# Tuning a minibinder against LptC

The target is LptC from Gemmatimonadota, the periplasmic protein of the lipopolysaccharide export ABC transporter.

Target sequence: MKRLALVLLLAACSQTTAPNRTAVFEANADQVTIGMRMKMTEEGTTKADLHADTAVTPPGSSRTNLTGVRLVFSTPSGKDGKLTSKKGEYDPTSQVMVARGGVVLIVPGEAGKGTRTITSEELHWDQRGDRVWSEKKTTMVEEGRTLHTQGFTSDTRFQNISGKSASTGSVQVGDGGIRF

Starting 67-residue binder: GERYYVIEYYYRSSSKPTVIKIEVGDNLLKVEVDPGFDYKIEDGFLTLELPPLEEVDIRVYFRKESN

Structure prediction before any mutation:
Amino acid sequence: MKRLALVLLLAACSQTTAPNRTAVFEANADQVTIGMRMKMTEEGTTKADLHADTAVTPPGSSRTNLTGVRLVFSTPSGKDGKLTSKKGEYDPTSQVMVARGGVVLIVPGEAGKGTRTITSEELHWDQRGDRVWSEKKTTMVEEGRTLHTQGFTSDTRFQNISGKSASTGSVQVGDGGIRF
Amino acid sequence: GERYYVIEYYYRSSSKPTVIKIEVGDNLLKVEVDPGFDYKIEDGFLTLELPPLEEVDIRVYFRKESN
Repeated sequence: MKRLALVLLLAACSQTTAPNRTAVFEANADQVTIGMRMKMTEEGTTKADLHADTAVTPPGSSRTNLTGVRLVFSTPSGKDGKLTSKKGEYDPTSQVMVARGGVVLIVPGEAGKGTRTITSEELHWDQRGDRVWSEKKTTMVEEGRTLHTQGFTSDTRFQNISGKSASTGSVQVGDGGIRF
Repeated sequence: GERYYVIEYYYRSSSKPTVIKIEVGDNLLKVEVDPGFDYKIEDGFLTLELPPLEEVDIRVYFRKESN
């Protein structure tokens, strides 16, 4: 009896080690990491792979603020797209991400040939709404063609990319944009 | 059939403990945590305190609705 009780106590102590690990979250512990990765896999296929240098989710918020954003994602071509930015914001409830600061989006070109590069200071990605867009100045480059616009819109598969402009340097005006 | 998707989270803490909070919702099938740090699931959230200078892989499996 006493030997069994002693053994159980030792096992319980070694198994439920830290009240600090199971029962206690520090009241002032940050929701900040110095490295973050989020990888989505569906039926063995990676759909998206997000890295950030830091991630902060403030208390009482569902939004996460990111620094050093690097996203790799699947496209229908079978080749990956990439997005990088200095900062980002992600809301898991709405599934809307905002990238800010030196945003570079690289996607496969038509039929998977070459690449298309889209740069801006801000980019919104709404997966649920199947829309990627910016209202900031945008530069789009594909195979030596460069287009400067006052924003762009696209689907999340980048099959329908169009630029928006009201400036004299653009080939299009109005809401429809120019097909890139 | 029951289809699923996986979100794999990787976190690395600084010299301070870090509380990780992940929305898991109602479609949660299972969770795998490596190393095996303790965690709790309450009110649709997974919560884990990562000790200082540690890293953790968290795999969250979700039911995917057919159609």

The binder's first strand lies along a target strand, with binder residues 6, 8, 10 and 12 making backbone hydrogen bonds to the target's Ile34 to Thr41 stretch. Binder Tyr5, Ile7, Tyr9 and Tyr11 rest against the target's Met40, Met38 and Met36. At one end, binder Arg3 and Lys64 form salt bridges with target Glu43 and Glu42, while binder Lys40, Thr47 and Glu49 gather around target Phe25.

All structures and binding effects here are computed estimates that would need experimental confirmation. Each mutant is made from, and compared with, the best design so far: the template.

## Glu8Asn/Lys40Tyr/Lys64Val

What does Glu8Asn/Lys40Tyr/Lys64Val do to the strength of the complex?

Result: It is predicted to weaken it.

No reliable binding arrangement emerges. In the template, Glu8 pairs with the backbone of target Lys39, Lys40 touches target Phe25, and Lys64 bridges to target Glu42. Valine cannot form that salt bridge, which is one possible cost among three changes.

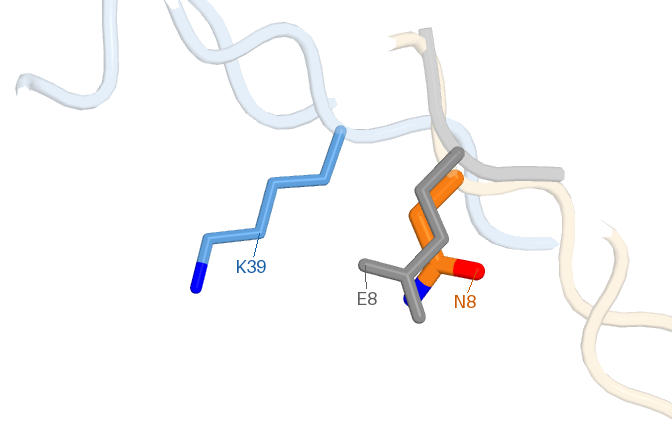
Glu8Asn beside target Lys39, with the old side chain gray, the new one orange and the target blue. These views use one predicted model apiece and draw its polar contacts as dashes; a bond that most other predictions lack is treated as absent in the text.

## Glu8Lys/Ser14Asp

Could Glu8Lys/Ser14Asp give the binder a tighter hold on the target?

Result: No, the predicted hold is looser.

The mutant's position is uncertain, so explanations are tentative. Lys8 may be repelled by target Lys39, and Asp14 puts a charge where serine touched the target's hydrophobic Ile34.

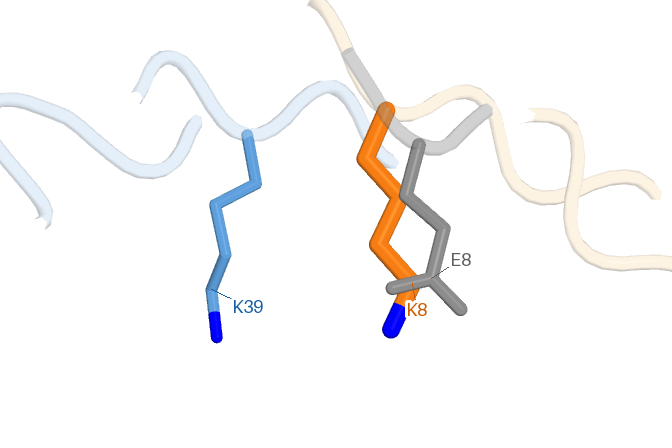
Glu8Lys beside target Lys39.

## Ser13Trp/Pro17Tyr/Glu49Val

How does Ser13Trp/Pro17Tyr/Glu49Val stack up against the template on binding?

Result: Behind it, as modelled.

Again there is no dependable placement. Ser13 and Pro17 are loop residues that only graze the target, and large rings may fit poorly there. Replacing Glu49, which touches target Phe25, removes a like charge near target Glu26, but any benefit is not enough.

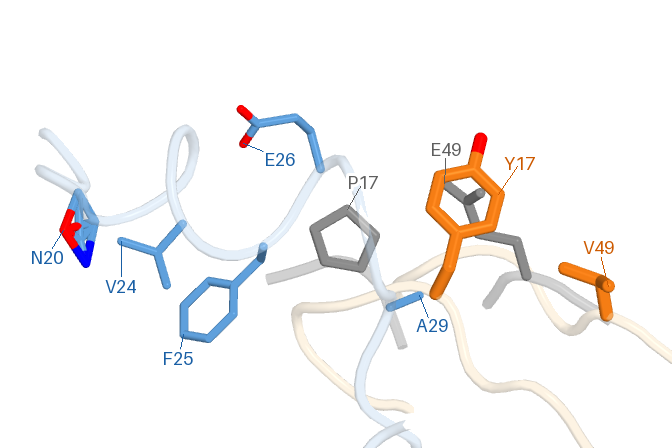
Pro17Tyr and Glu49Val near target Val24, Phe25 and Glu26.

## Val6Ala/Glu8Asn/Glu23Gln

Is Val6Ala/Glu8Asn/Glu23Gln neutral as far as binding goes?

Result: Yes, it is predicted to be about neutral.

Ala6 and Asn8 keep the backbone bonds to target Thr41 and Lys39, which need no particular side chain. Gln23 settles against target Pro92, which glutamate only brushed. Since Asn8 is tolerated here, the first mutant's setback more likely involves Lys40Tyr or Lys64Val. The template stays.

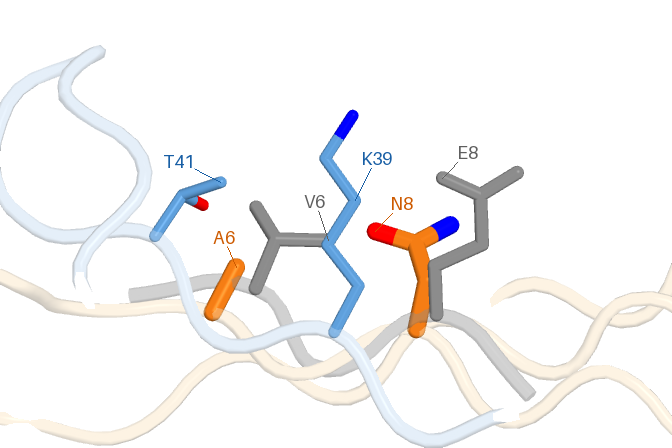
Val6Ala and Glu8Asn opposite target Thr41 and Lys39.

## Tyr10Trp

Will the target be bound less tightly after Tyr10Trp?

Result: No, more tightly, according to the prediction.

Tyrosine lay against target Arg37. Tryptophan keeps that contact and the backbone bond, and also reaches target Gly35 and Met36. The binder shifts and its Ser14 leaves target Ile34, but the broader ring probably compensates by covering more of the strand. This becomes the template.

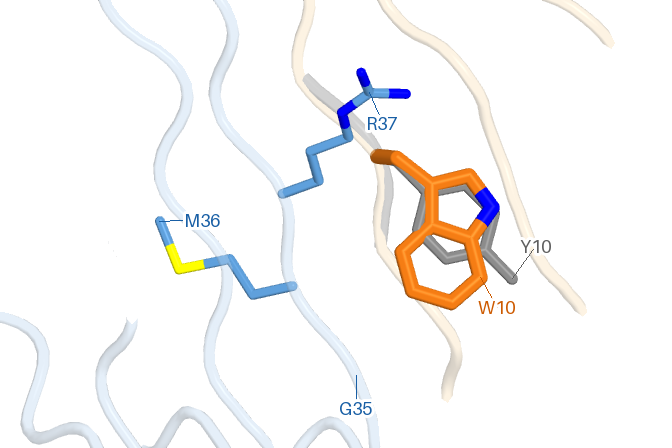
Tyr10Trp by target Gly35, Met36 and Arg37, with the old binder overlaid on the new pose.

## Glu8Gln/Trp10Ala/Tyr11Asp

With Glu8Gln/Trp10Ala/Tyr11Asp, is binding tightened or loosened?

Result: Greatly loosened, by the look of the prediction.

The binder no longer has a convincing position. Gln8 is a mild substitution opposite target Lys39, so the likelier cause is losing two rings: Trp10 over target Gly35 to Arg37, and Tyr11 against target Thr33 and Met36.

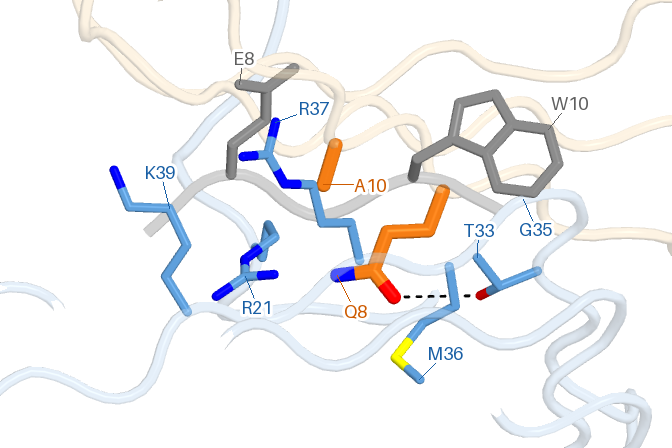
Trp10Ala and Glu8Gln near target Gly35, Met36, Arg37 and Lys39.

## Arg12Gln

What does Arg12Gln do to the strength of the complex?

Result: The modelled complex is weaker.

Like arginine, glutamine bonds to the backbone of target Ile34 and Gly35 and leans on Ile34. The binder shifts, but the contacts do not explain the loss.

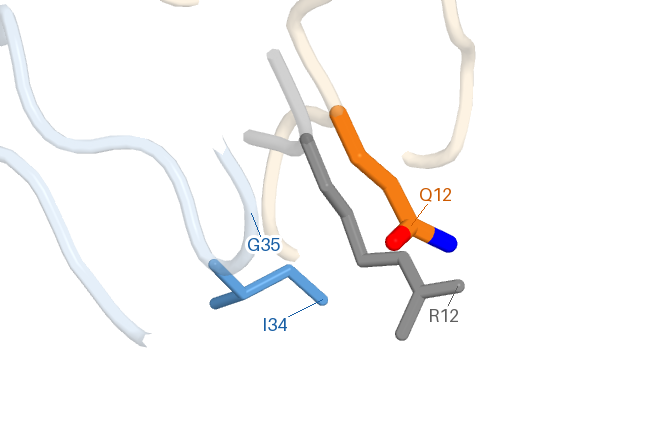
Arg12Gln beside target Ile34 and Gly35.

## Ser15Asp/Thr18Ile/Pro52Ala

Could Ser15Asp/Thr18Ile/Pro52Ala give the binder a tighter hold?

Result: Yes, a tighter hold is predicted.

On the second strand, Thr18 touched target Gln31 and Thr33 and hydrogen-bonded to the Val32 backbone. Ile18 trades that bond for nonpolar contact with target Gln31 and Val32. As the binder shifts, its Val19 gains a backbone bond to target Gln31, while Val19 and Glu49 leave target Phe25.

Loop positions 15 and 52 make no lasting target contact, so Ile18 is a plausible, though unisolated, contributor. All three changes enter the template.

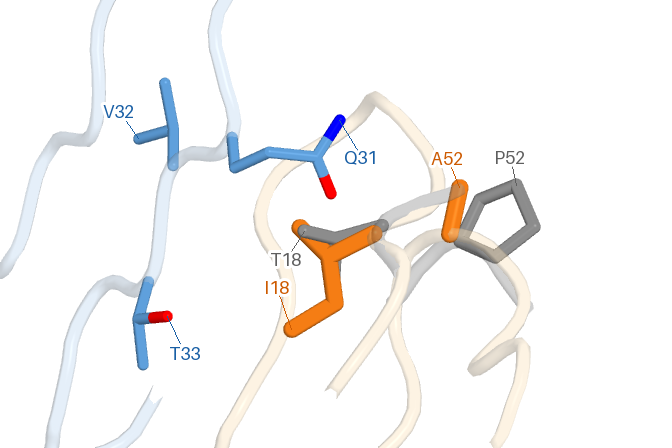
Thr18Ile and Pro52Ala with target Gln31, Val32 and Thr33, the old binder overlaid on the new pose.

## Tyr9His/Ile18Ser/Val60Ile

How does Tyr9His/Ile18Ser/Val60Ile compare with the template on binding?

Result: It falls behind in the prediction.

His9 still meets target Met38, with a smaller, more polar ring, and position 60 stays off the interface. Ser18 restores the hydrogen bond to target Val32 but loses isoleucine's packing, and binder Val19 loses its bond to target Gln31. This fits a preference for nonpolar bulk at 18 without proving it.

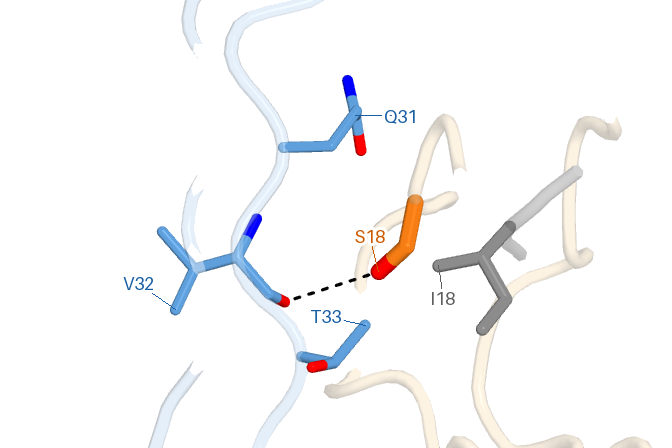
Ile18Ser near target Gln31, Val32 and Thr33.

## Val6Gln/Trp10Tyr

Is Val6Gln/Trp10Tyr neutral for binding?

Result: No, it is computed to be detrimental.

Gln6 keeps its backbone bond and adds contact with target Thr41. Tyr10 touches target Gly35 and Arg37 but misses Met36. Binder Tyr11 also loses Met36, and Arg12 loses its bond to target Gly35. Given the earlier single change, giving up tryptophan is the likely cost.

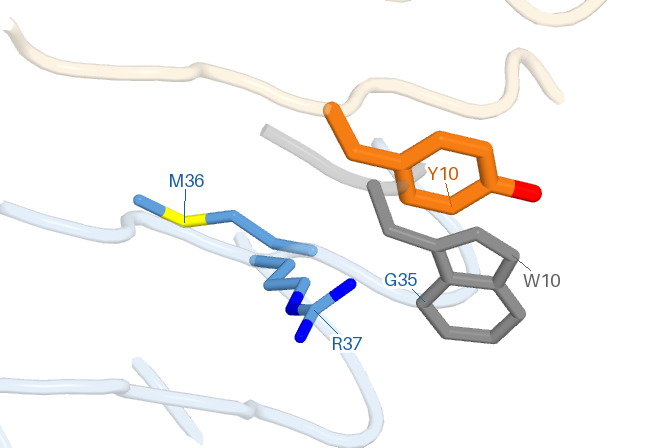
Trp10Tyr beside target Gly35, Met36 and Arg37.

## Arg12Tyr/Glu65Trp

Will the target be bound less tightly after Arg12Tyr/Glu65Trp?

Result: Yes, far less tightly in the model.

The binder shifts, yet Tyr12 retains arginine's contacts with target Ile34 and Gly35, and loop position 65 has no stable contact either way. The contacts leave the drop unexplained, although both replacements of Arg12 now coincide with a loss.

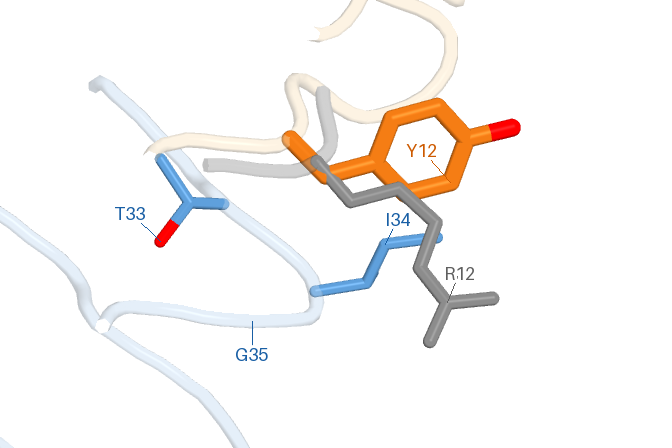
Arg12Tyr near target Thr33, Ile34 and Gly35.

## Glu23Pro/Tyr61Trp

With Glu23Pro/Tyr61Trp, is binding tightened or loosened?

Result: Tightened, the prediction suggests.

Glu23 only skimmed target Gln95, and neither new residue holds a steady target contact here. The binder repositions and its Val19 regains target Phe25, so the benefit may be indirect. Both changes are carried forward.

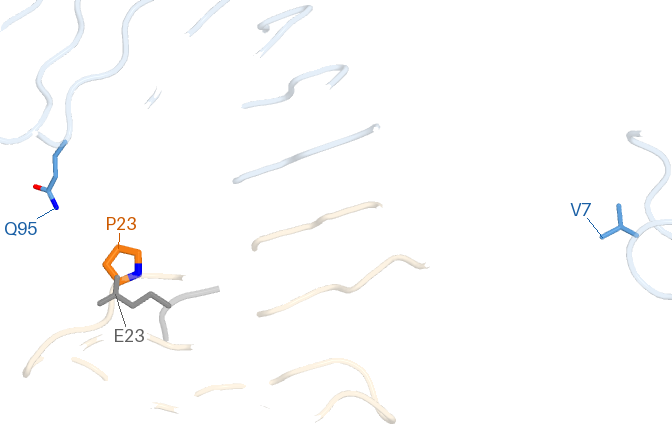
Glu23Pro with target Val7 and Gln95.

## Val19Leu

What does Val19Leu do to the strength of the complex?

Result: Nothing notable is predicted.

Despite a shift in position, leucine does the same job as valine, resting on target Phe25 and bonding to target Gln31 through its backbone. The template keeps valine.

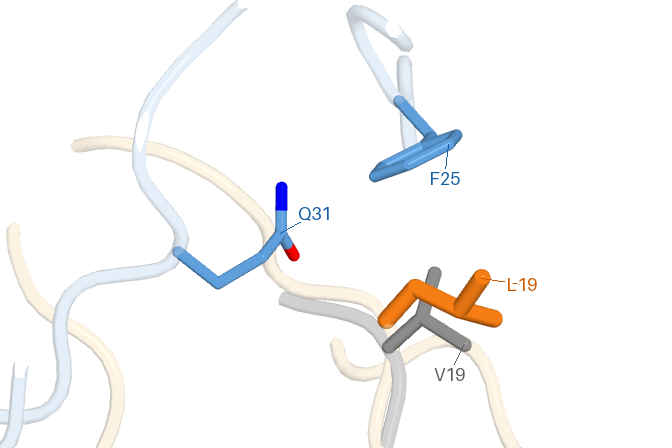
Val19Leu beside target Phe25 and Gln31.

## Pro17Gly/Val19Leu/Asp57His

Could Pro17Gly/Val19Leu/Asp57His tighten the binder's hold?

Result: Yes, the computed hold is tighter.

Gly17 only brushes target Phe25, where proline sat against it. Leu19 keeps valine's contacts, and position 57 remains off the interface. The binder moves: its Glu8 gains a salt bridge to target Lys39, and Trp10 exchanges target Gly35 and Met36 for Lys39. Binder Tyr11 also leaves Met36.

Val19Leu alone was neutral, so the gain probably needs at least one of the other changes. Perhaps glycine's flexibility lets the binder reseat. All three join the template.

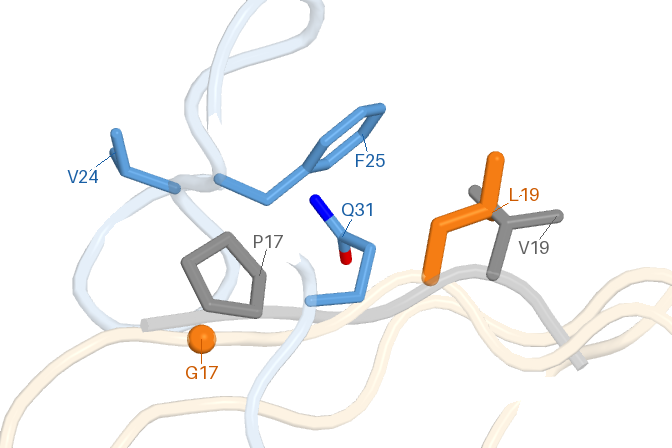
Val19Leu and Pro17Gly near target Val24, Phe25 and Gln31.

## Phe37Tyr

How does Phe37Tyr stack up against the template on binding?

Result: Roughly level, as modelled.

Neither ring at this binder loop position engages the target consistently, so the added hydroxyl has no evident partner there. The template stays.

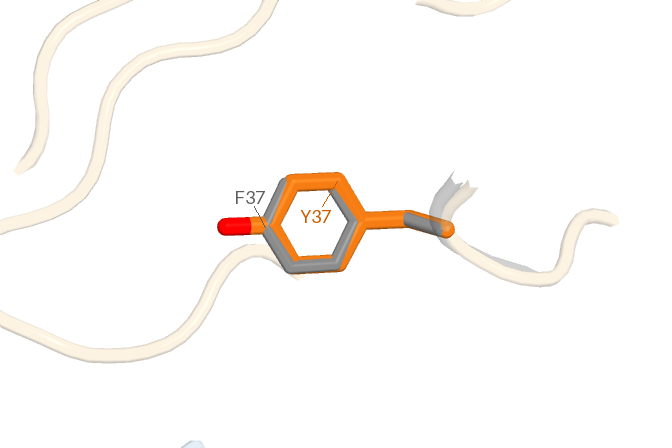
Phe37Tyr, with the old binder overlaid on the new pose and no target residue close enough to draw.

## The final design

The best design combines Tyr10Trp, Ser15Asp, Pro17Gly, Thr18Ile, Val19Leu, Glu23Pro, Pro52Ala, Asp57His and Tyr61Trp. It is predicted to bind far better than the start, with a confidently modelled interface.

Final sequence: GERYYVIEYWYRSSDKGILIKIPVGDNLLKVEVDPGFDYKIEDGFLTLELPALEEVHIRVWFRKESN

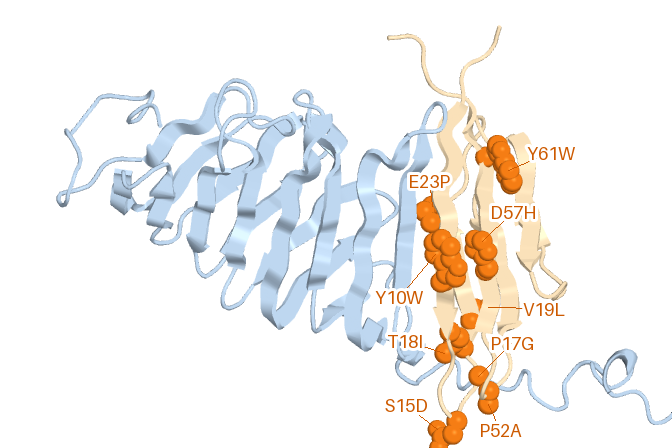
The final complex, with the target pale blue, the binder pale orange and changed side chains as orange spheres.

## What LptC wants from a binder

The predictions favor a strand paired along target Ile34 to Thr41, with aromatic or hydrophobic side chains at binder positions 5, 7 and 9 against target Met38 and Met40, and Tyr11 against target Thr33. The clearest preferences are tryptophan over tyrosine at 10, beside target Arg37, and arginine over glutamine at 12.

On the second strand, they favor nonpolar residues: isoleucine at 18 by target Gln31, and valine or leucine at 19 against target Phe25. The best design also matches charges, with binder Arg3, Glu8 and Lys64 facing target Glu43, Lys39 and Glu42.

Avoid replacing Arg12 or stripping the rings from positions 10 and 11. Lysine at 8, serine at 18, valine at 64 and bulky rings at 13 and 17 also deserve caution, though each was tested only alongside other changes.